Side-chain swaps in an antibody Fv against a DUF1579 domain-containing protein

The target, a DUF1579 domain-containing protein from the Terrabacteria group: MTDLQSLDRLVGTWQISGGAEGTVTYEWMEGGYFLIQRVQLMQHGQEVKGIEIIGHLKPFGEEPSHDIKSRYYDTMGNTFDYVYEMEGDTLIIWAGEKGSNTYFKGAFSSDGNTNTGAWTYPGGGGYESSMRRIAAVGGMTNG

The starting Fv: VH: EVQLQESGPSLVKPSQTLSLTCSVTGVTDKLDLLNWIRKFPGNKFEYMGYIIFFGPPGYNPSLKSRISFTRDTSKNQFYLKLNSVTTEDTATYYCAINLDNIWGAGTTVTVSS VL: DVVMTQSPVSLPVSLGDQASISCRSSQSLLNSFGDNLLHWFLQKPGQSPKLLIYKASNRYSGVPDRFSGSGSGTDFTFKISRVEAEDLGVYFCFQPRQFPYTFGGGTKLEIK

Numbering is sequential along each chain. Every structure and effect here is computed, and none has been checked by experiment.

The site is mostly beta strand, with a few loop residues. At the start, the heavy chain meets target H44, Q46, V48, Y82, A95, T102 and the Y121-P122-G123 stretch. The light chain covers the target's glycine run from G123 to G126, along with H44, K105, A118 and E128. Each candidate is built on the best design so far, called the template, and compared with it.

Candidate 1. The swaps are heavy-chain D32->H + heavy-chain Y59->H + light-chain P96->S. D32 hydrogen bonds to target T102 and rests on P122, Y59 pairs backbones with target H44 and touches Q46, and P96 lies against target G124 and G125. The predicted effect is negative, so the template stays. No reliable binding pose emerges, and with three contact sites altered together, no single swap can be blamed.

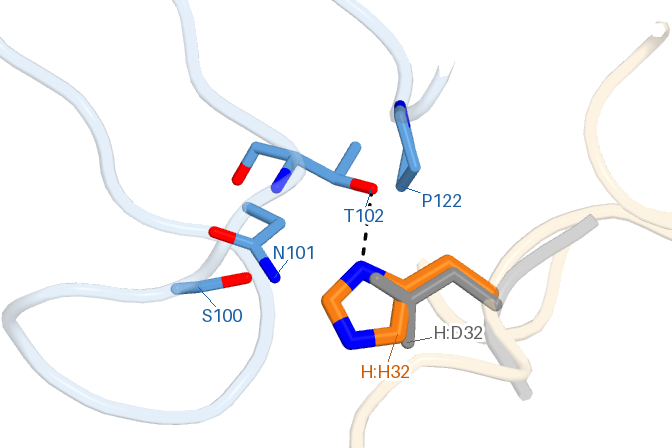
Heavy-chain D32->H near target S100, N101, T102 and P122, with the old side chain gray, the new one orange and target residues blue. Here and below, any dashes link polar atoms that lie close in one sampled model; some don't hold up in repeat predictions, and the text doesn't count them.

Candidate 2. Light-chain S32->R replaces a CDR-L1 serine that hydrogen bonds to target E128 through both backbone and side chain. The modelled interface holds about level, and the swap is not kept. Arginine retains the backbone bond and lies along target T116, G117 and E128, but forms no salt bridge. Its extra packing may just offset the missing side-chain bond and the contacts that light-chain P96 and R97 give up.

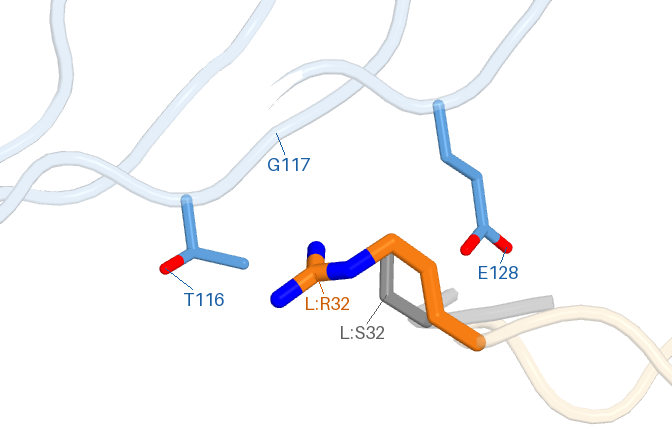
Light-chain S32->R with target T116, G117 and E128.

Candidate 3. Light-chain Y101->K changes a CDR-L3 tyrosine that hydrogen bonds to the backbone of target G126. This is computed to be unfavorable and is dropped. The complex cannot be placed with confidence. Lysine can donate hydrogen bonds too, but a flexible, charged chain is probably a poor substitute for a hydroxyl held in position by a ring.

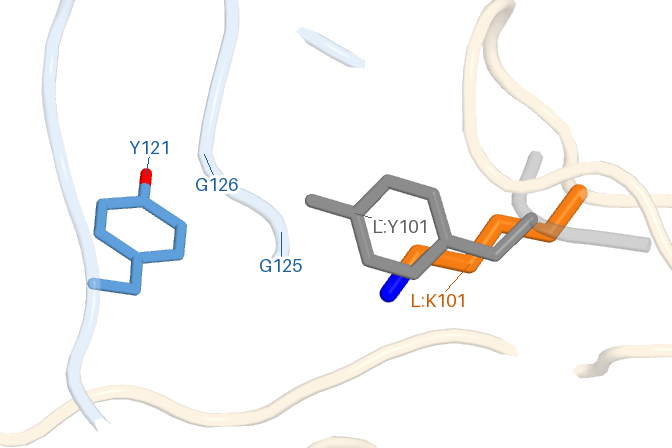
Light-chain Y101->K with target Y121, G125 and G126.

Candidate 4. In light-chain F99->T, the outgoing CDR-L3 phenylalanine sits against target H44. The modelled interface deteriorates sharply, and the template is unchanged. Again there is no dependable pose to inspect. A short, branched threonine presumably cannot supply the broad surface that phenylalanine offers the histidine ring.

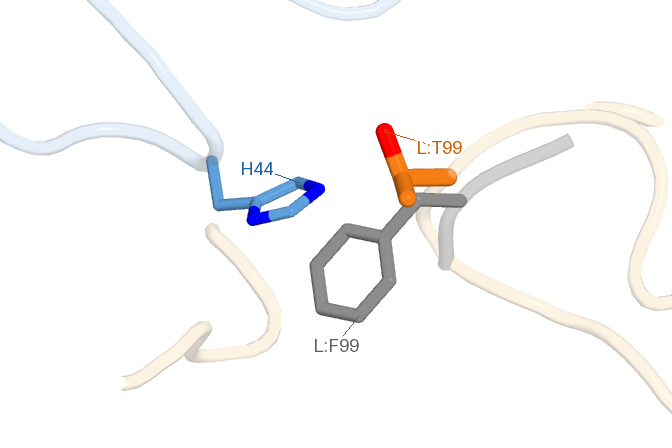
Light-chain F99->T beside target H44.

Candidate 5. This one combines heavy-chain F54->P + heavy-chain G55->E + light-chain P96->G. In CDR-H2, F54 touches target A95 and bonds to Y82 through its backbone, while G55 only grazes target F80 and Y82. P96 rests on target G124 and G125. The predicted effect is strongly negative, and the set is discarded. The pose is uncertain. Adding a proline and removing a glycine in one loop, while doing the reverse in another, could reshape both, but the individual effects cannot be separated here.

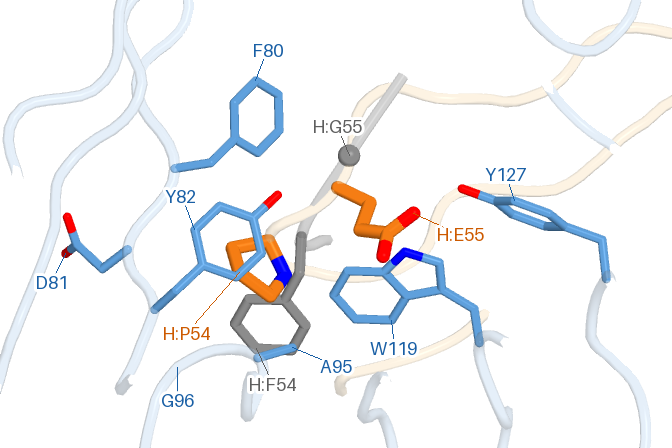
Heavy-chain F54->P and G55->E near target F80, Y82, A95, W119 and Y127.

Candidate 6. Next comes heavy-chain F53->M + heavy-chain G55->W + light-chain F33->I. F53 brushes target F80, G55 brushes F80 and Y82, and F33 lies on target K105 and A118. The predicted effect is neutral, so none is adopted. Tryptophan hydrogen bonds to target Q43 and packs against Q43, V48 and Y72, while heavy-chain P56 loses V48. Methionine stays marginal, and isoleucine only skims target K105 and T120. Gains and losses may cancel, though there appears to be room for a side chain at heavy-chain 55.

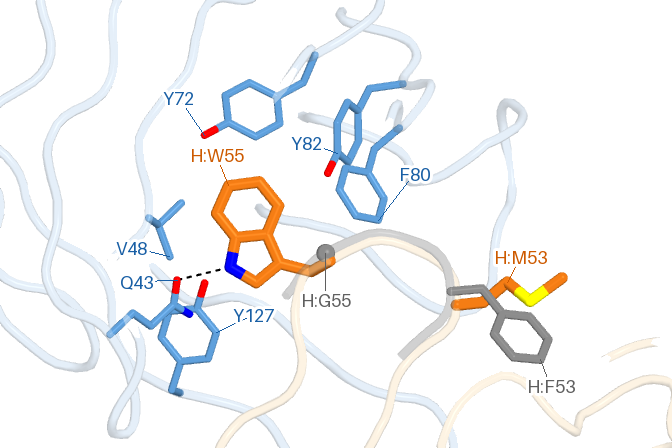
Heavy-chain G55->W and F53->M with target Q43, V48, Y72, F80 and Y82.

Candidate 7. Light-chain R97->H swaps out a CDR-L3 arginine that packs against target E128 and forms a salt bridge with it. The modelled interface improves, and this becomes the template. Histidine still touches E128, but the salt bridge is gone, as is the contact between light-chain P96 and target G125. The contacts do not explain the gain. Possibly the salt bridge was worth little, since pairing charges costs desolvation and immobilizes a long side chain.

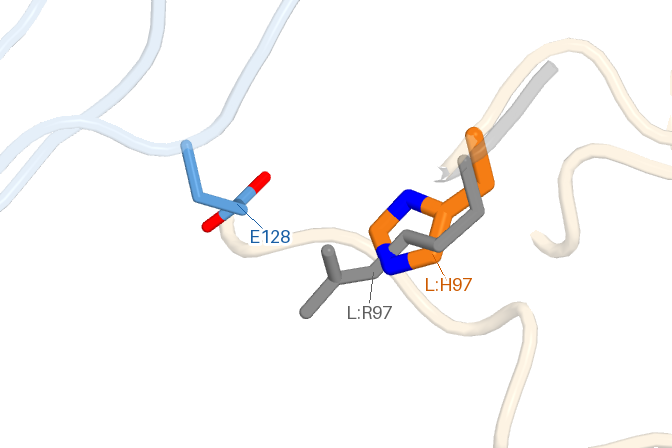
Light-chain R97->H beside target E128.

Candidate 8. The swaps are heavy-chain L31->Y + heavy-chain I52->P + light-chain H97->F, at residues that touch target S100, Y121 and E128 respectively. The combination is computed to be very unfavorable and is not carried forward. Tyrosine reaches target F80, D81, A95 and G96 and bonds to the D81 backbone, and phenylalanine keeps the E128 contact. Proline, however, makes no lasting contact, heavy-chain Y50 loses both its bond and its packing with target Y121, and heavy-chain F54 loses its bond to target Y82. A loosened grip on Y121 is a plausible cause, though no swap is isolated.

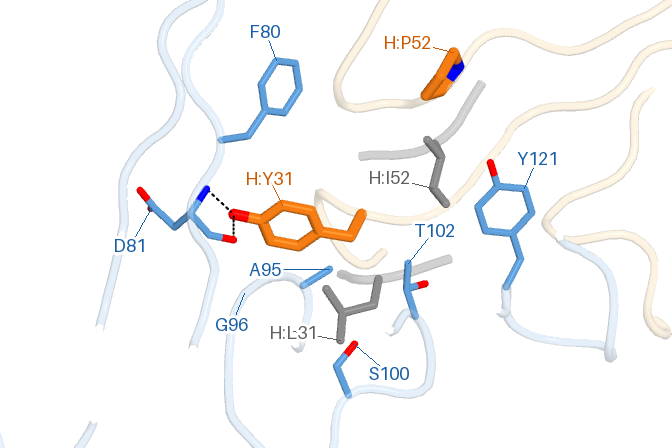
Heavy-chain L31->Y and I52->P with target F80, D81, A95, G96, S100 and Y121.

Candidate 9. Heavy-chain G55->E is now tried alone, at the glycine that grazes target F80 and Y82. The predicted effect is positive, and the swap joins H97 in the template. Glutamate hydrogen bonds to target Q43 and Y121 and packs on the latter. Heavy-chain P57 gains a backbone bond to target Q46, and heavy-chain L99 pairs backbones with target P122 and touches G125, while light-chain P96 leaves G124. A carboxylate likely suits this spot because an amide and a phenol are both available as donors. Candidate 5 therefore probably suffered from its other swaps or from the combination.

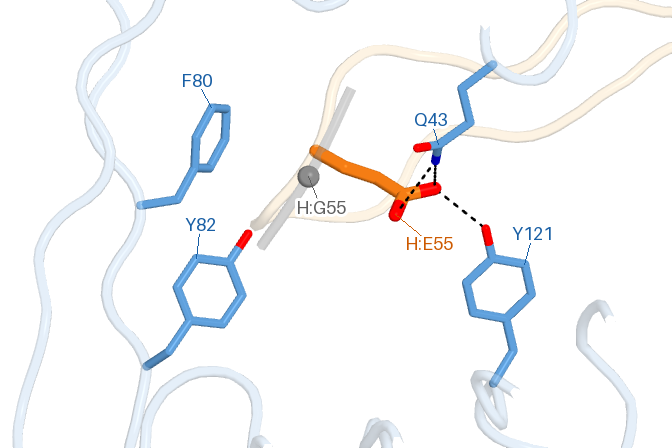
Heavy-chain G55->E with target Q43, F80, Y82 and Y121.

Candidate 10. Light-chain L37->V shortens a CDR-L1 leucine that is only just in reach of target G124 and G125. The modelled interface is essentially unchanged, and leucine stays. Valine makes the same faint contact, which suggests that little depends on the length of this side chain.

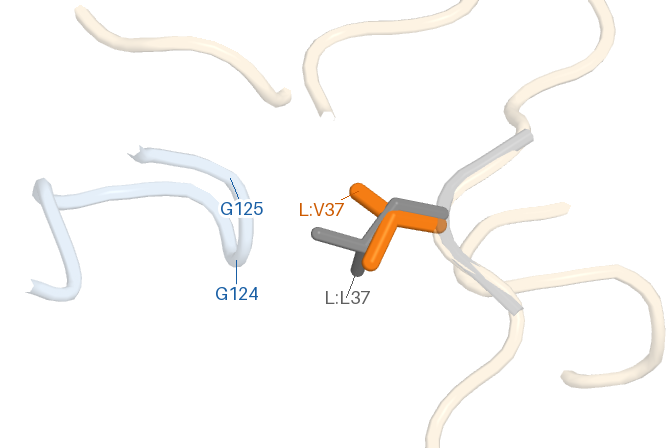
Light-chain L37->V near target G124 and G125.

Candidate 11. Heavy-chain N98->L alters the CDR-H3 asparagine resting on target P122. The predicted effect is heavily negative, so asparagine remains. Leucine finds no stable contact. Neighboring heavy-chain L99 loses its backbone bond to P122 and its contact with G125, and heavy-chain P57 loses its bond to target Q46. Leucine is similar in size to asparagine, so the amide's polarity or shape may be what keeps this short loop seated.

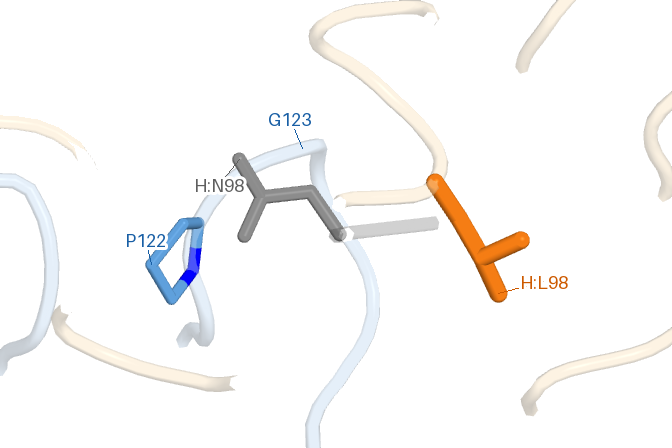
Heavy-chain N98->L with target P122 and G123.

Candidate 12. Heavy-chain N98->S puts a smaller polar residue at the same position against target P122. Here too the modelled interface deteriorates greatly, and the swap is dropped. Serine hardly reaches target P122 and G123, and heavy-chain L99 loses the same two interactions. Polarity alone is apparently insufficient, and the position seems to need asparagine's reach and its amide together.

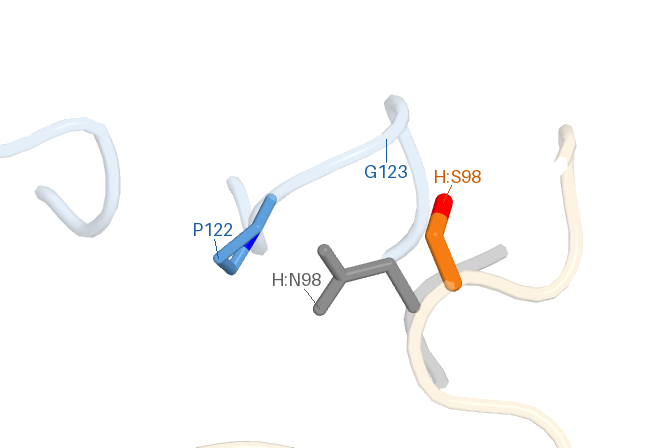
Heavy-chain N98->S with target P122 and G123.

Candidate 13. Light-chain P96->G is tried by itself. In the current template, this proline lies on target G125 and pairs backbones with G126. The swap is computed to be highly unfavorable and is left out. Glycine barely meets either residue, and the backbone bonds from heavy-chain P57 and L99 to the target disappear. Target glycines offer only main chain to bind, so a rigid proline probably helps by holding CDR-L3 in a matching shape.

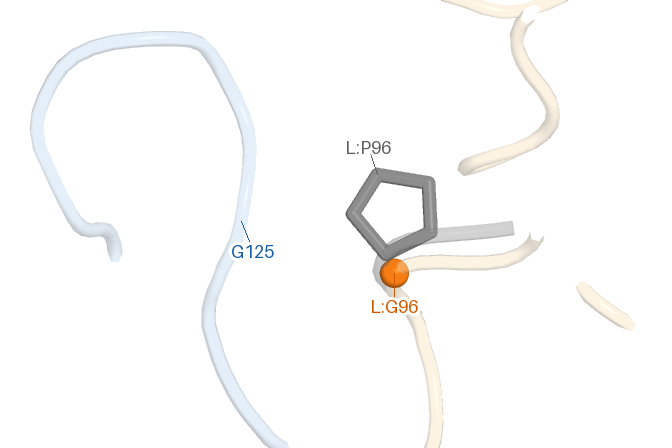
Light-chain P96->G beside target G125.

Candidate 14. Light-chain S32->Q revisits the serine, which now touches target G117 as well as making its two bonds to E128. The modelled interface deteriorates by a wide margin, and serine is retained. Glutamine packs on G117 and bonds to its backbone, but both E128 bonds go, along with those from heavy-chain F54 to target Y82 and heavy-chain L99 to target P122. Arginine was tolerated on an earlier template while keeping the backbone bond to E128, so that bond may matter more than side-chain size.

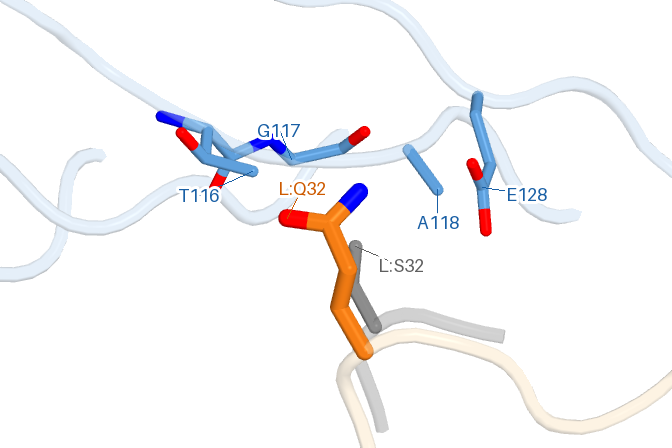
Light-chain S32->Q with target T116, G117, A118 and E128.

Candidate 15. Light-chain P96->Q gives another substitute for the proline that touches target G125 and bonds to G126. The predicted effect is negative, though less so than with glycine, and the template stands. Glutamine preserves both local interactions, yet heavy-chain E55 loses its bond to target Q43 and heavy-chain L99 loses its hold on target P122 and G123. This fits the idea that proline's rigidity helps position the Fv as a whole.

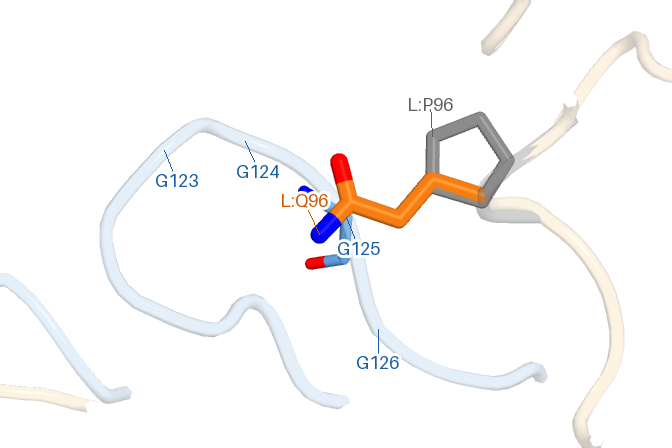
Light-chain P96->Q along target G123 to G126.

Candidate 16. The swaps are heavy-chain L34->W + heavy-chain N101->D + light-chain F33->N. Neither heavy-chain residue has a lasting target contact, while F33 now lies across target Y103, K105 and A118. The modelled interface improves greatly, and all three are kept. W34 and D101 still make no steady contact, and N33 touches only K105. Heavy-chain L31 gains target F80 and A95, and heavy-chain F54 trades A95 and its Y82 bond for Y72, while heavy-chain P57 loses its bond to target Q46. The heavy-chain loops may be reseated from beneath, but the contacts do not clearly account for so large a gain, and no one swap can take the credit.

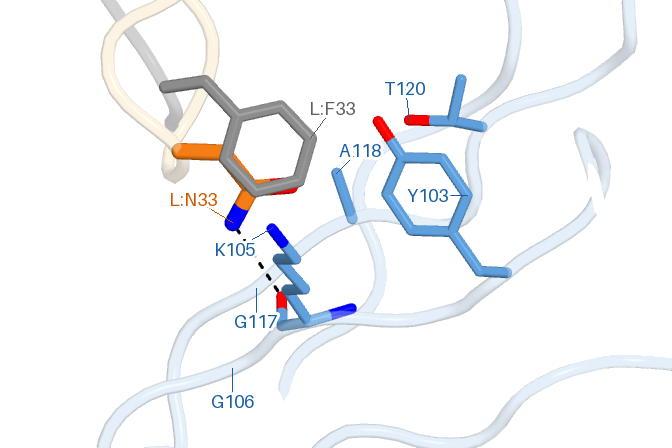
Light-chain F33->N with target Y103, K105, A118 and T120.

Candidate 16 is the best design overall, with a confidently modelled interface that is predicted to be far better than the starting one. It carries heavy-chain L34->W + G55->E + N101->D and light-chain F33->N + R97->H.

The final Fv: VH: EVQLQESGPSLVKPSQTLSLTCSVTGVTDKLDLWNWIRKFPGNKFEYMGYIIFFEPPGYNPSLKSRISFTRDTSKNQFYLKLNSVTTEDTATYYCAINLDDIWGAGTTVTVSS VL: DVVMTQSPVSLPVSLGDQASISCRSSQSLLNSNGDNLLHWFLQKPGQSPKLLIYKASNRYSGVPDRFSGSGSGTDFTFKISRVEAEDLGVYFCFQPHQFPYTFGGGTKLEIK

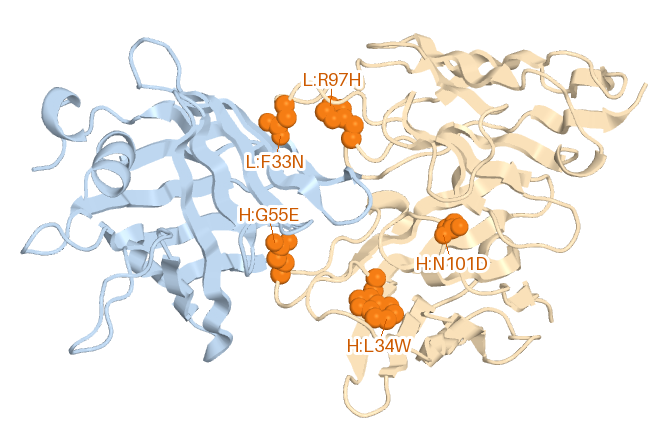
The whole final complex, with the target pale blue, the binder pale orange and side chains that differ from the start as orange spheres.

The predictions favor a binder that surrounds target Y121 and fits closely along the proline and glycines after it. For Y121, that means packing from heavy-chain L33, Y50 and I52, with hydrogen bonds from Y50 and a glutamate at heavy-chain 55. Beyond it, they favor asparagine at heavy-chain 98 against target P122, a rigid proline at light-chain 96 against G125, and tyrosine at light-chain 101 bonding to G126. Light-chain H39 adds a bond to the target's G123 backbone, though it is never varied.

Around that core, target H44 appears to want an aromatic partner at light-chain 99, and target F80 sits against heavy-chain K30, L31 and F54. At target E128, the predictions favor keeping the backbone bond from light-chain 32, as serine does, and prefer histidine to a salt-bridging arginine at light-chain 97. Heavy-chain W34 and D101 with light-chain N33 are supported only as a set.

The swaps to avoid on this evidence are leucine or serine at heavy-chain 98 and, in the light chain, glutamine at 32, glycine or glutamine at 96, threonine at 99 and lysine at 101. New prolines in CDR-H2 also deserve caution, although they are only tried alongside other swaps.